Interviewer: The target is the bacterial REDY-like protein HapK: MKERTLIVLFNLKDGVSEKDYEKWAKEVDIPIAGSLKSVRDFKLYRTEGIFGSDAVPPYQYIEVLDISDFDSLPNDIASEPKMNDVANKFQSLADSPIFLVTERFAG

The starting nanobody, numbered sequentially along its chain, is: QLQLVESGGGLVQAGGSMRLSCAASRNIILFALGWHRQAPGKQRELVAKIVGDIIDYADSVKGRFTISRDNTKNTVYLQMNSLKVEDTAVYYCAAENLLIGKTYWGQGTQVTVSS

Modelled complex:
């Protein structure tokens, strides 16, 4: 099994309400994407700021998905019809999101 | 920013075979991959699609064409057998990011089937 942590960094598109995004994420994104067989955990973080700085943080939101088998993830996505709508909805809300595929090397 | 480059096209006689390749500029494991084609004066149509291990073909090519992928080489293939004049088209590689639904397209490669 090929364990990976998928980290997603993004801002909302102009005109997208944080409240509306967060409601959708809690009610739709996490339950559906979090139910995929190879997704062990799905956490979503709202950035509160940069520690020790007044600078505007580069990203409003961070997703962290613990993937138990990265090679199986495409099949799991393809096997859940609702994921197509989830991906399309996310694309409509997030401004050029960055998806980091990471491997834990320590801890 | 995924770049796709098709190769392997050219001229072939009806009944012949040809293999197309599509090289991706980065890892393709979280992408739905496909081949589309566009004949002169016609709309672009899906030929074959592969997502993980799930494969789908257009009715017109079933039994004659085979899509495959090699994730270690970031490459998608289309093996075309029993070619017909009606298969003449520009063939495009497509990759859809499964997480955000964004689709990337290659520039196309010409396949010409002569009688």

All structures and effects on binding here are computed predictions, presumably reasonable guesses but not measurements.

The first candidate puts L30Y in the binder. Is it worth it?

Designer: Probably not; binding is predicted to fall. Leu30, in CDR1, rests against the target's Phe70, Leu73 and Pro74, while the tyrosine version has no reliable placement. A larger ring with a polar tip may fit that hydrophobic patch poorly.

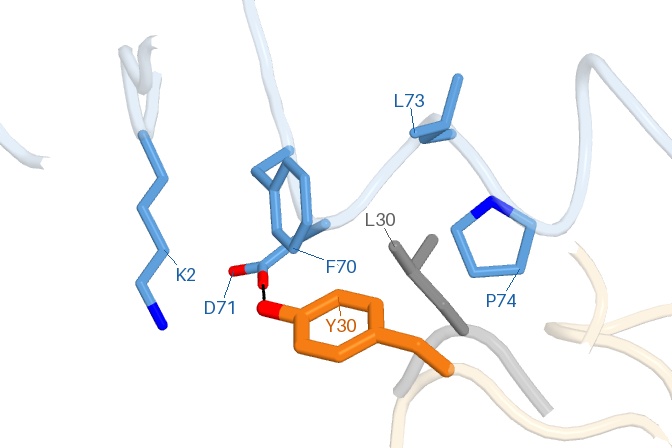
L30Y beside target Phe70, Leu73 and Pro74, with the old side chain gray, the new one orange and target residues blue. The close-ups each come from a single predicted structure, whose polar contacts are dashed; the text counts only contacts that most of the models share.

Interviewer: Does D53T with N97D bind more or less avidly than the incumbent, our best design so far?

Designer: About equally avidly, by prediction, so the starting design stays. In CDR2, Thr53 keeps both the backbone and side-chain hydrogen bonding that aspartate has with target Asn75. Position 97, in CDR3, makes no lasting contact as either residue.

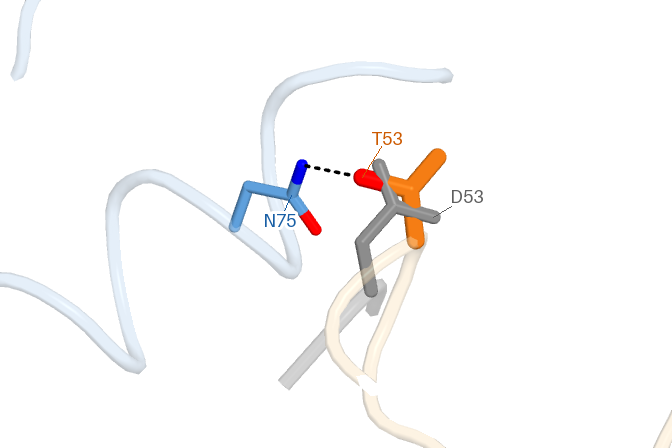
D53T beside target Asn75.

Interviewer: For binding, is L99T an upgrade or a downgrade?

Designer: A predicted downgrade. The binder's Leu99, in CDR3, lies against the target's Phe99, and with threonine the docking becomes uncertain. A shorter, polar side chain probably covers that aromatic ring less well.

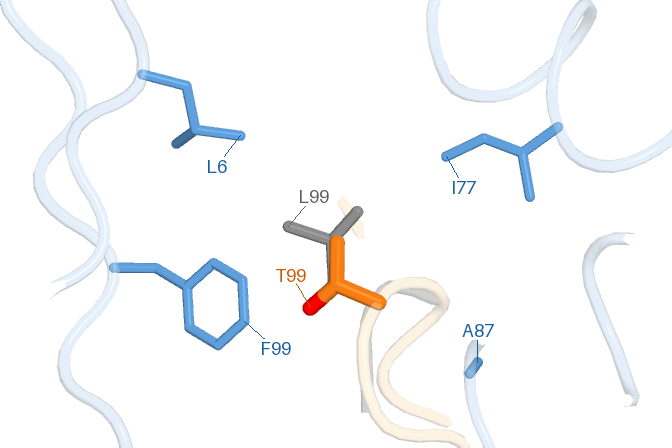
L99T among target Leu6, Ile77, Ala87 and Phe99.

Interviewer: Does D53T alone improve binding over the incumbent?

Designer: Yes, predicted binding improves, and the change is kept. Threonine gives up some packing against target Asn75 but preserves the hydrogen bonds, perhaps at a lower cost of shedding water than charged aspartate. The comparison also suggests that N97D cancels this benefit in the earlier pair.

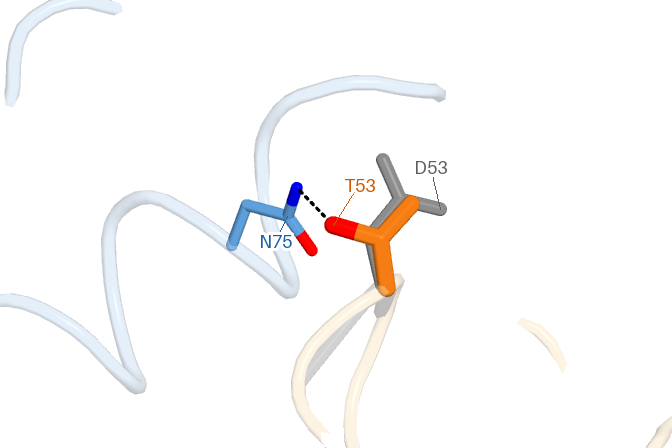
D53T next to target Asn75.

Interviewer: Does L30H retain less affinity than the incumbent?

Designer: Yes, it is predicted to retain far less. Leucine's fit against target Phe70, Leu73 and Pro74 gives way to an unsettled complex. Histidine's polar ring seems a poor partner for those nonpolar side chains.

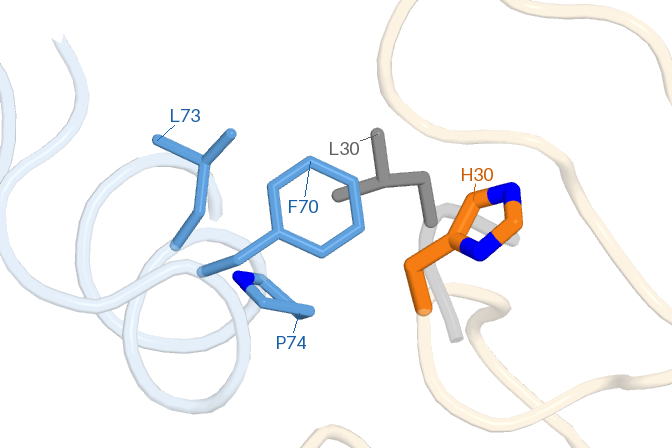
L30H facing target Phe70, Leu73 and Pro74.

Interviewer: What about L30M with T53S? Worth it?

Designer: Probably not; weaker binding is expected. Met30 still meets target Phe70, Leu73 and Pro74, and Ser53 still hydrogen-bonds to target Asn75, so the contacts don't explain the loss. Methionine's flexibility or the loss of threonine's methyl group could matter.

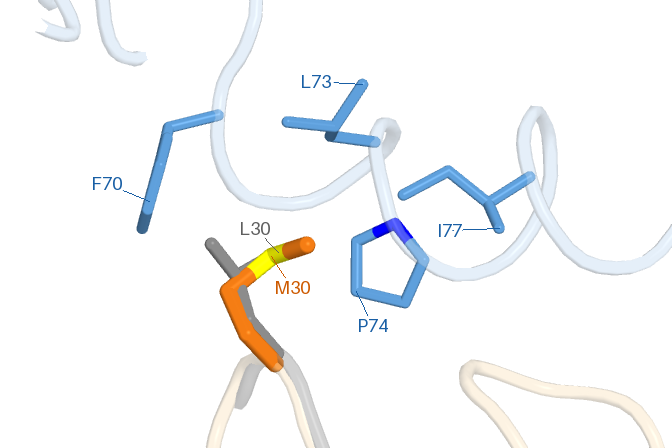
L30M near target Phe70, Leu73, Pro74 and Ile77.

Interviewer: Does L30Y with E96T bind more or less avidly?

Designer: Far less avidly in the prediction, with no dependable bound arrangement. Tyrosine again replaces the leucine on the target's hydrophobic patch, while Glu96, in CDR3, only grazes target Asn84 in the incumbent. L30Y is unfavorable alone, but the share due to E96T is unclear.

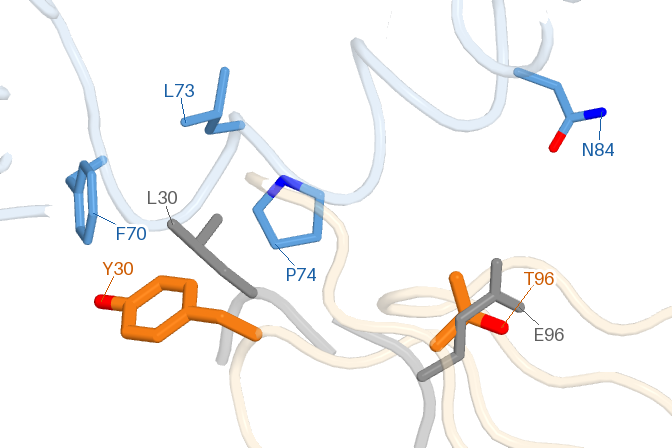
L30Y and E96T with target Phe70, Leu73, Pro74 and Asn84.

Interviewer: Is I29M with L98F an upgrade or a downgrade?

Designer: A large predicted downgrade. In the incumbent, CDR1's Ile29 contacts target Phe70 and Asp71, and CDR3's Leu98 contacts target Pro74 and Ile77. The candidate cannot be placed with confidence. Phenylalanine may be too bulky there, though the two changes can't be separated.

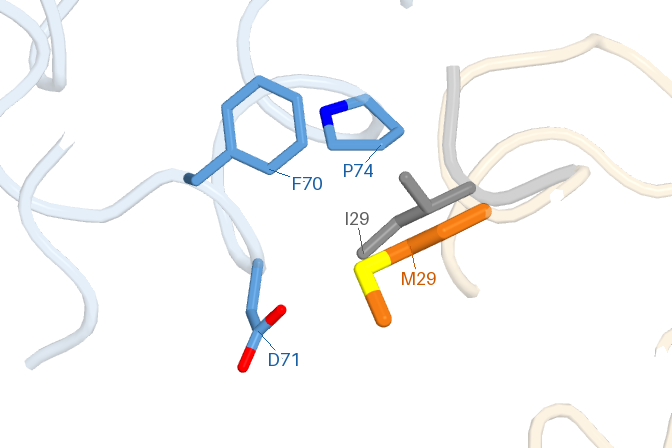
I29M, laid onto the earlier design's pose, near target Phe70, Asp71 and Pro74.

Interviewer: Does I29E with K102E improve binding?

Designer: Yes, modelled binding improves, and both carry forward. Glu29 trades isoleucine's packing for a salt bridge to target Lys2, despite sitting near the like charge of target Asp71. In CDR3, Glu102 settles against target Gln91, which lysine only brushes, and the binder's Ile100 gains contact with target Pro97. Either change could be responsible.

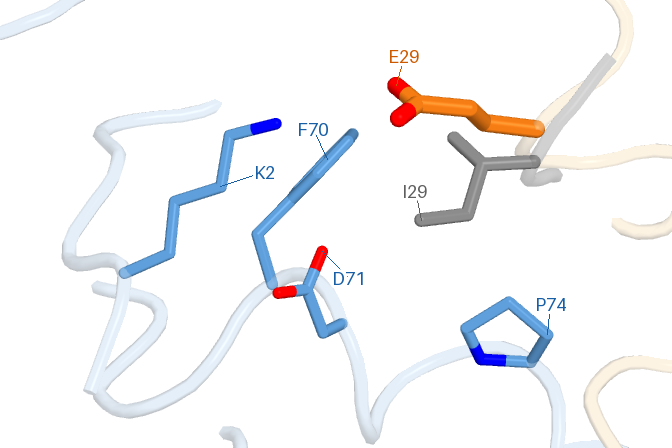
I29E among target Lys2, Phe70, Asp71 and Pro74.

Interviewer: Does E96R with I100N retain less affinity than that incumbent?

Designer: No, it is predicted to hold more, and it becomes the incumbent. Where glutamate skims target Asn84, the longer Arg96 hydrogen-bonds to target Asn88. Asn100, in CDR3, keeps isoleucine's contacts with target Phe90 and Phe99 but loses those with Gln91 and Pro97. The new hydrogen bond may outweigh the lost packing.

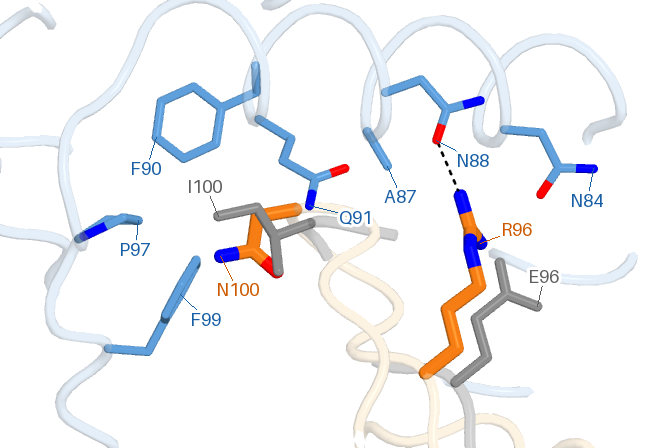
I100N and E96R with target Asn84, Asn88, Phe90 and Phe99.

Interviewer: Is V51Y with L99V worth making?

Designer: Probably not; binding is predicted to fall sharply. Val51, in CDR2, sits on target Ala78, and the binder's Leu99 on target Phe99, but the candidate finds no clear position. Tyrosine might crowd the first site, while valine might fall short at the second, as threonine seems to.

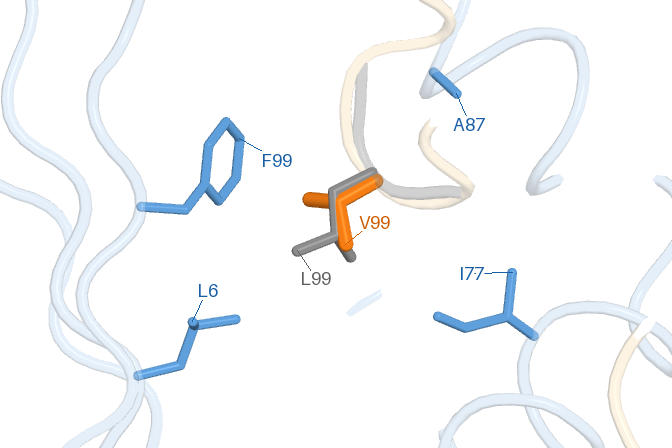
L99V among target Leu6, Ile77, Ala87 and Phe99.

Interviewer: Does E29G with E102S bind more or less avidly?

Designer: Much less avidly, as computed. Glu29 has a salt bridge to target Lys2 and, in this incumbent, leans on target Phe70. Glycine loses both and hardly reaches target Pro74. Position 102 only grazes target Gln91 either way, so the visible loss is at 29, although neither change is isolated.

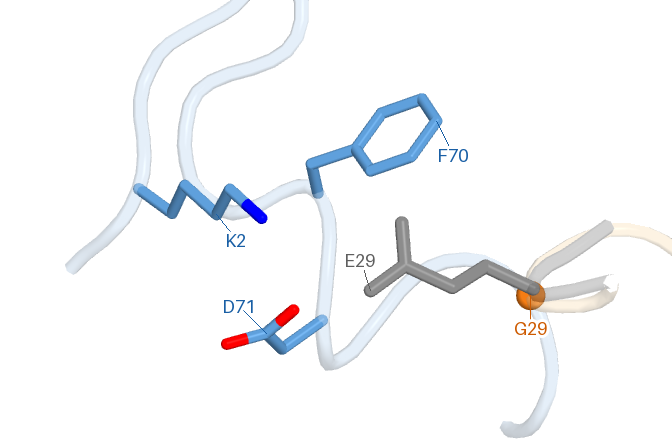
E29G near target Lys2, Phe70 and Asp71.

Interviewer: And L30E with G101L, upgrade or downgrade?

Designer: A steep downgrade in predicted binding. In CDR3, Leu101 presses on target Ala87, Asn88 and Gln91, which glycine scarcely meets, but Glu30 loses leucine's hold on the hydrophobic patch. Other contacts rearrange: some appear, while those with target Phe70, Ile77 and Phe90 are lost by binder residues 29, 98 and 100, respectively. The cost of burying a charge at 30 plausibly outweighs the added packing.

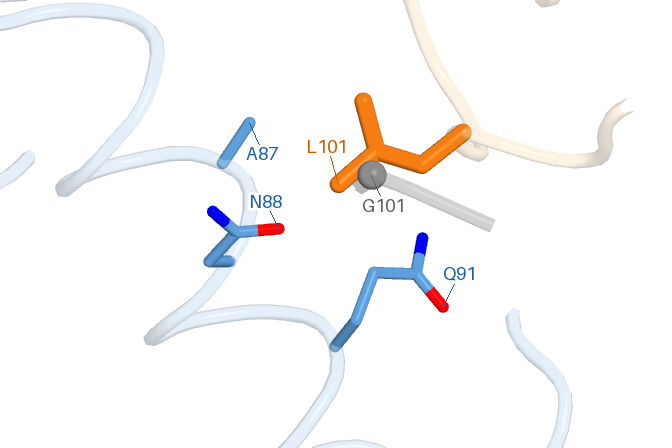
G101L beside target Ala87, Asn88 and Gln91.

Interviewer: Compared with the incumbent, does N97F improve binding?

Designer: Yes, a gain is predicted, and the change is kept. The binder's Asn97 makes only glancing contact with target Phe99, whereas phenylalanine lies against it. Pairing two aromatic rings likely buries more nonpolar surface, which aspartate at this position cannot offer either.

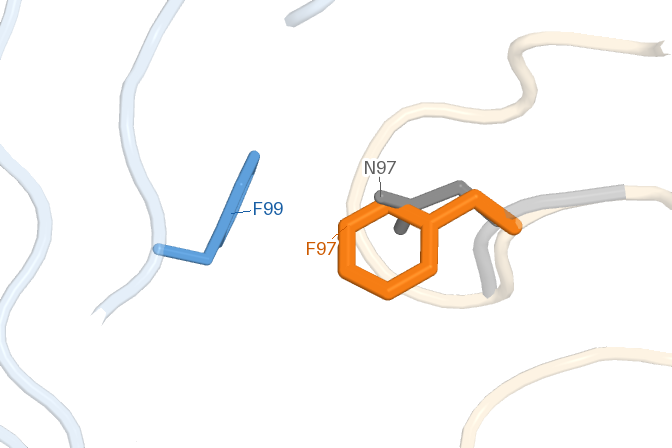
N97F beside target Phe99.

Interviewer: Does F31D with V51I retain less affinity?

Designer: No, it is expected to hold more, so both changes stay. Position 31, in CDR1, has no persistent target contact before or after. Val51 touches target Pro74 and Ala78 at this stage, and Ile51 only Ala78. These contacts don't account for the gain.

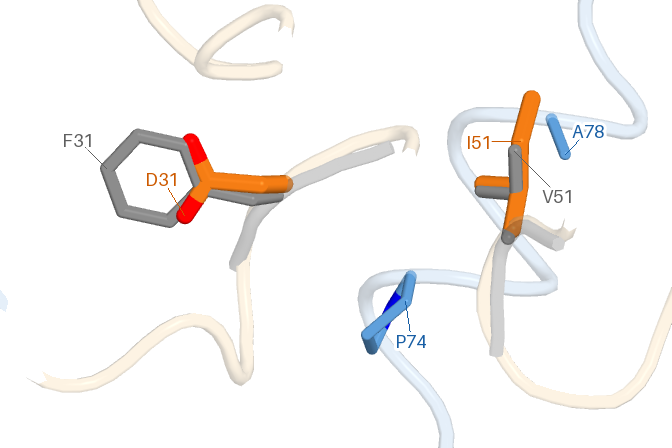
V51I and F31D with target Pro74 and Ala78.

Interviewer: Would L30I with G101P be worthwhile?

Designer: Probably not; predicted binding drops. Ile30 meets the same three target residues as leucine. Pro101 turns glycine's faint contacts into packing with target Ala87 and Asn88 and a backbone hydrogen bond with Gln91. The binder's Asn100 gains target Gln91 and Pro97, but its Leu99 loses target Leu6. Different branching or a stiffer loop may strain the fit, though the contacts give no clear cause.

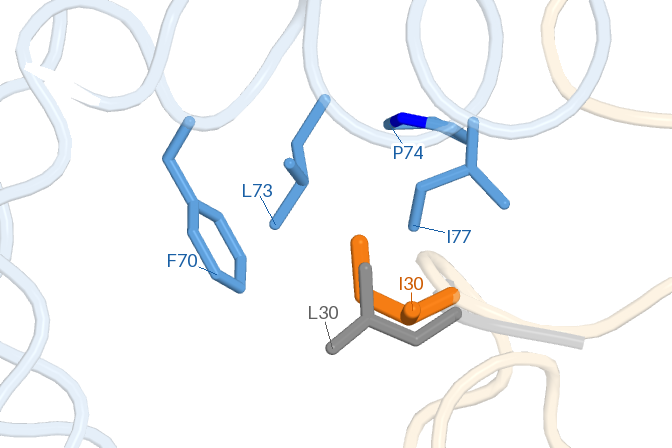
L30I near target Phe70, Leu73, Pro74 and Ile77.

Interviewer: Does G52Q with F97Q bind more or less avidly?

Designer: Far less avidly, by prediction, and its placement is unreliable. Gly52, in CDR2, lightly brushes target Pro74 and Asn75, where glutamine may lack room. F97Q also removes the binder ring that meets target Phe99. Either could contribute.

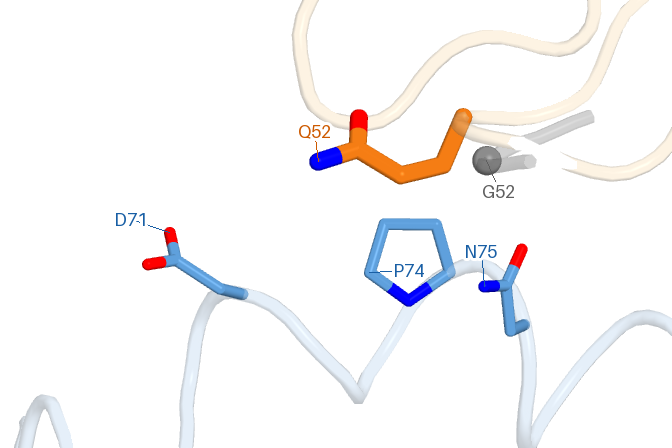
G52Q near target Asp71, Pro74 and Asn75.

Interviewer: Which design comes out best overall?

Designer: The one carrying I29E, F31D, V51I, D53T, E96R, N97F, I100N and K102E. It is predicted to bind far better than the start, with a confidently modelled interface.

Its sequence is: QLQLVESGGGLVQAGGSMRLSCAASRNIELDALGWHRQAPGKQRELVAKIIGTIIDYADSVKGRFTISRDNTKNTVYLQMNSLKVEDTAVYYCAARFLLNGETYWGQGTQVTVSS

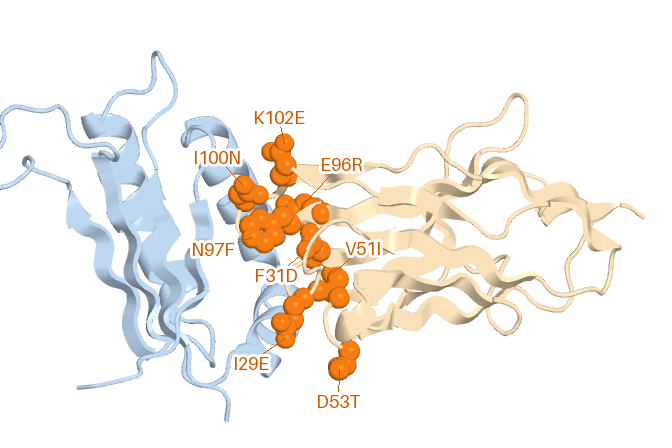
The whole final complex, target pale blue and binder pale orange, with side chains that differ from the start as orange spheres.

Interviewer: So what does this target want from a binder?

Designer: The predictions favor well-fitted hydrophobic side chains in two areas. In one, binder Leu30 covers target Phe70, Leu73 and Pro74, binder Leu98 meets target Pro74 and Ile77, and binder Ile51 meets target Ala78. In the other, the binder's Phe97, Leu99 and polar Asn100 gather around target Phe99, with Leu99 also reaching target Leu6, and Asn100 target Phe90.

Around these, they favor hydrogen bonds, from binder Thr53 to target Asn75 and from binder Arg96 to target Asn88 and the backbone of Asn84. Binder Glu29 is part of a favored pair, but its role is uncertain: the final model lacks the salt bridge and still places it near target Asp71.

They disfavor replacing binder Leu30, since every candidate that does so fares worse, even with methionine or isoleucine. Shortening Leu99 also looks costly. On the weaker evidence of paired changes, they argue against aromatic rings at binder positions 51 and 98, glycine at 29, and glutamine at 52 or 97.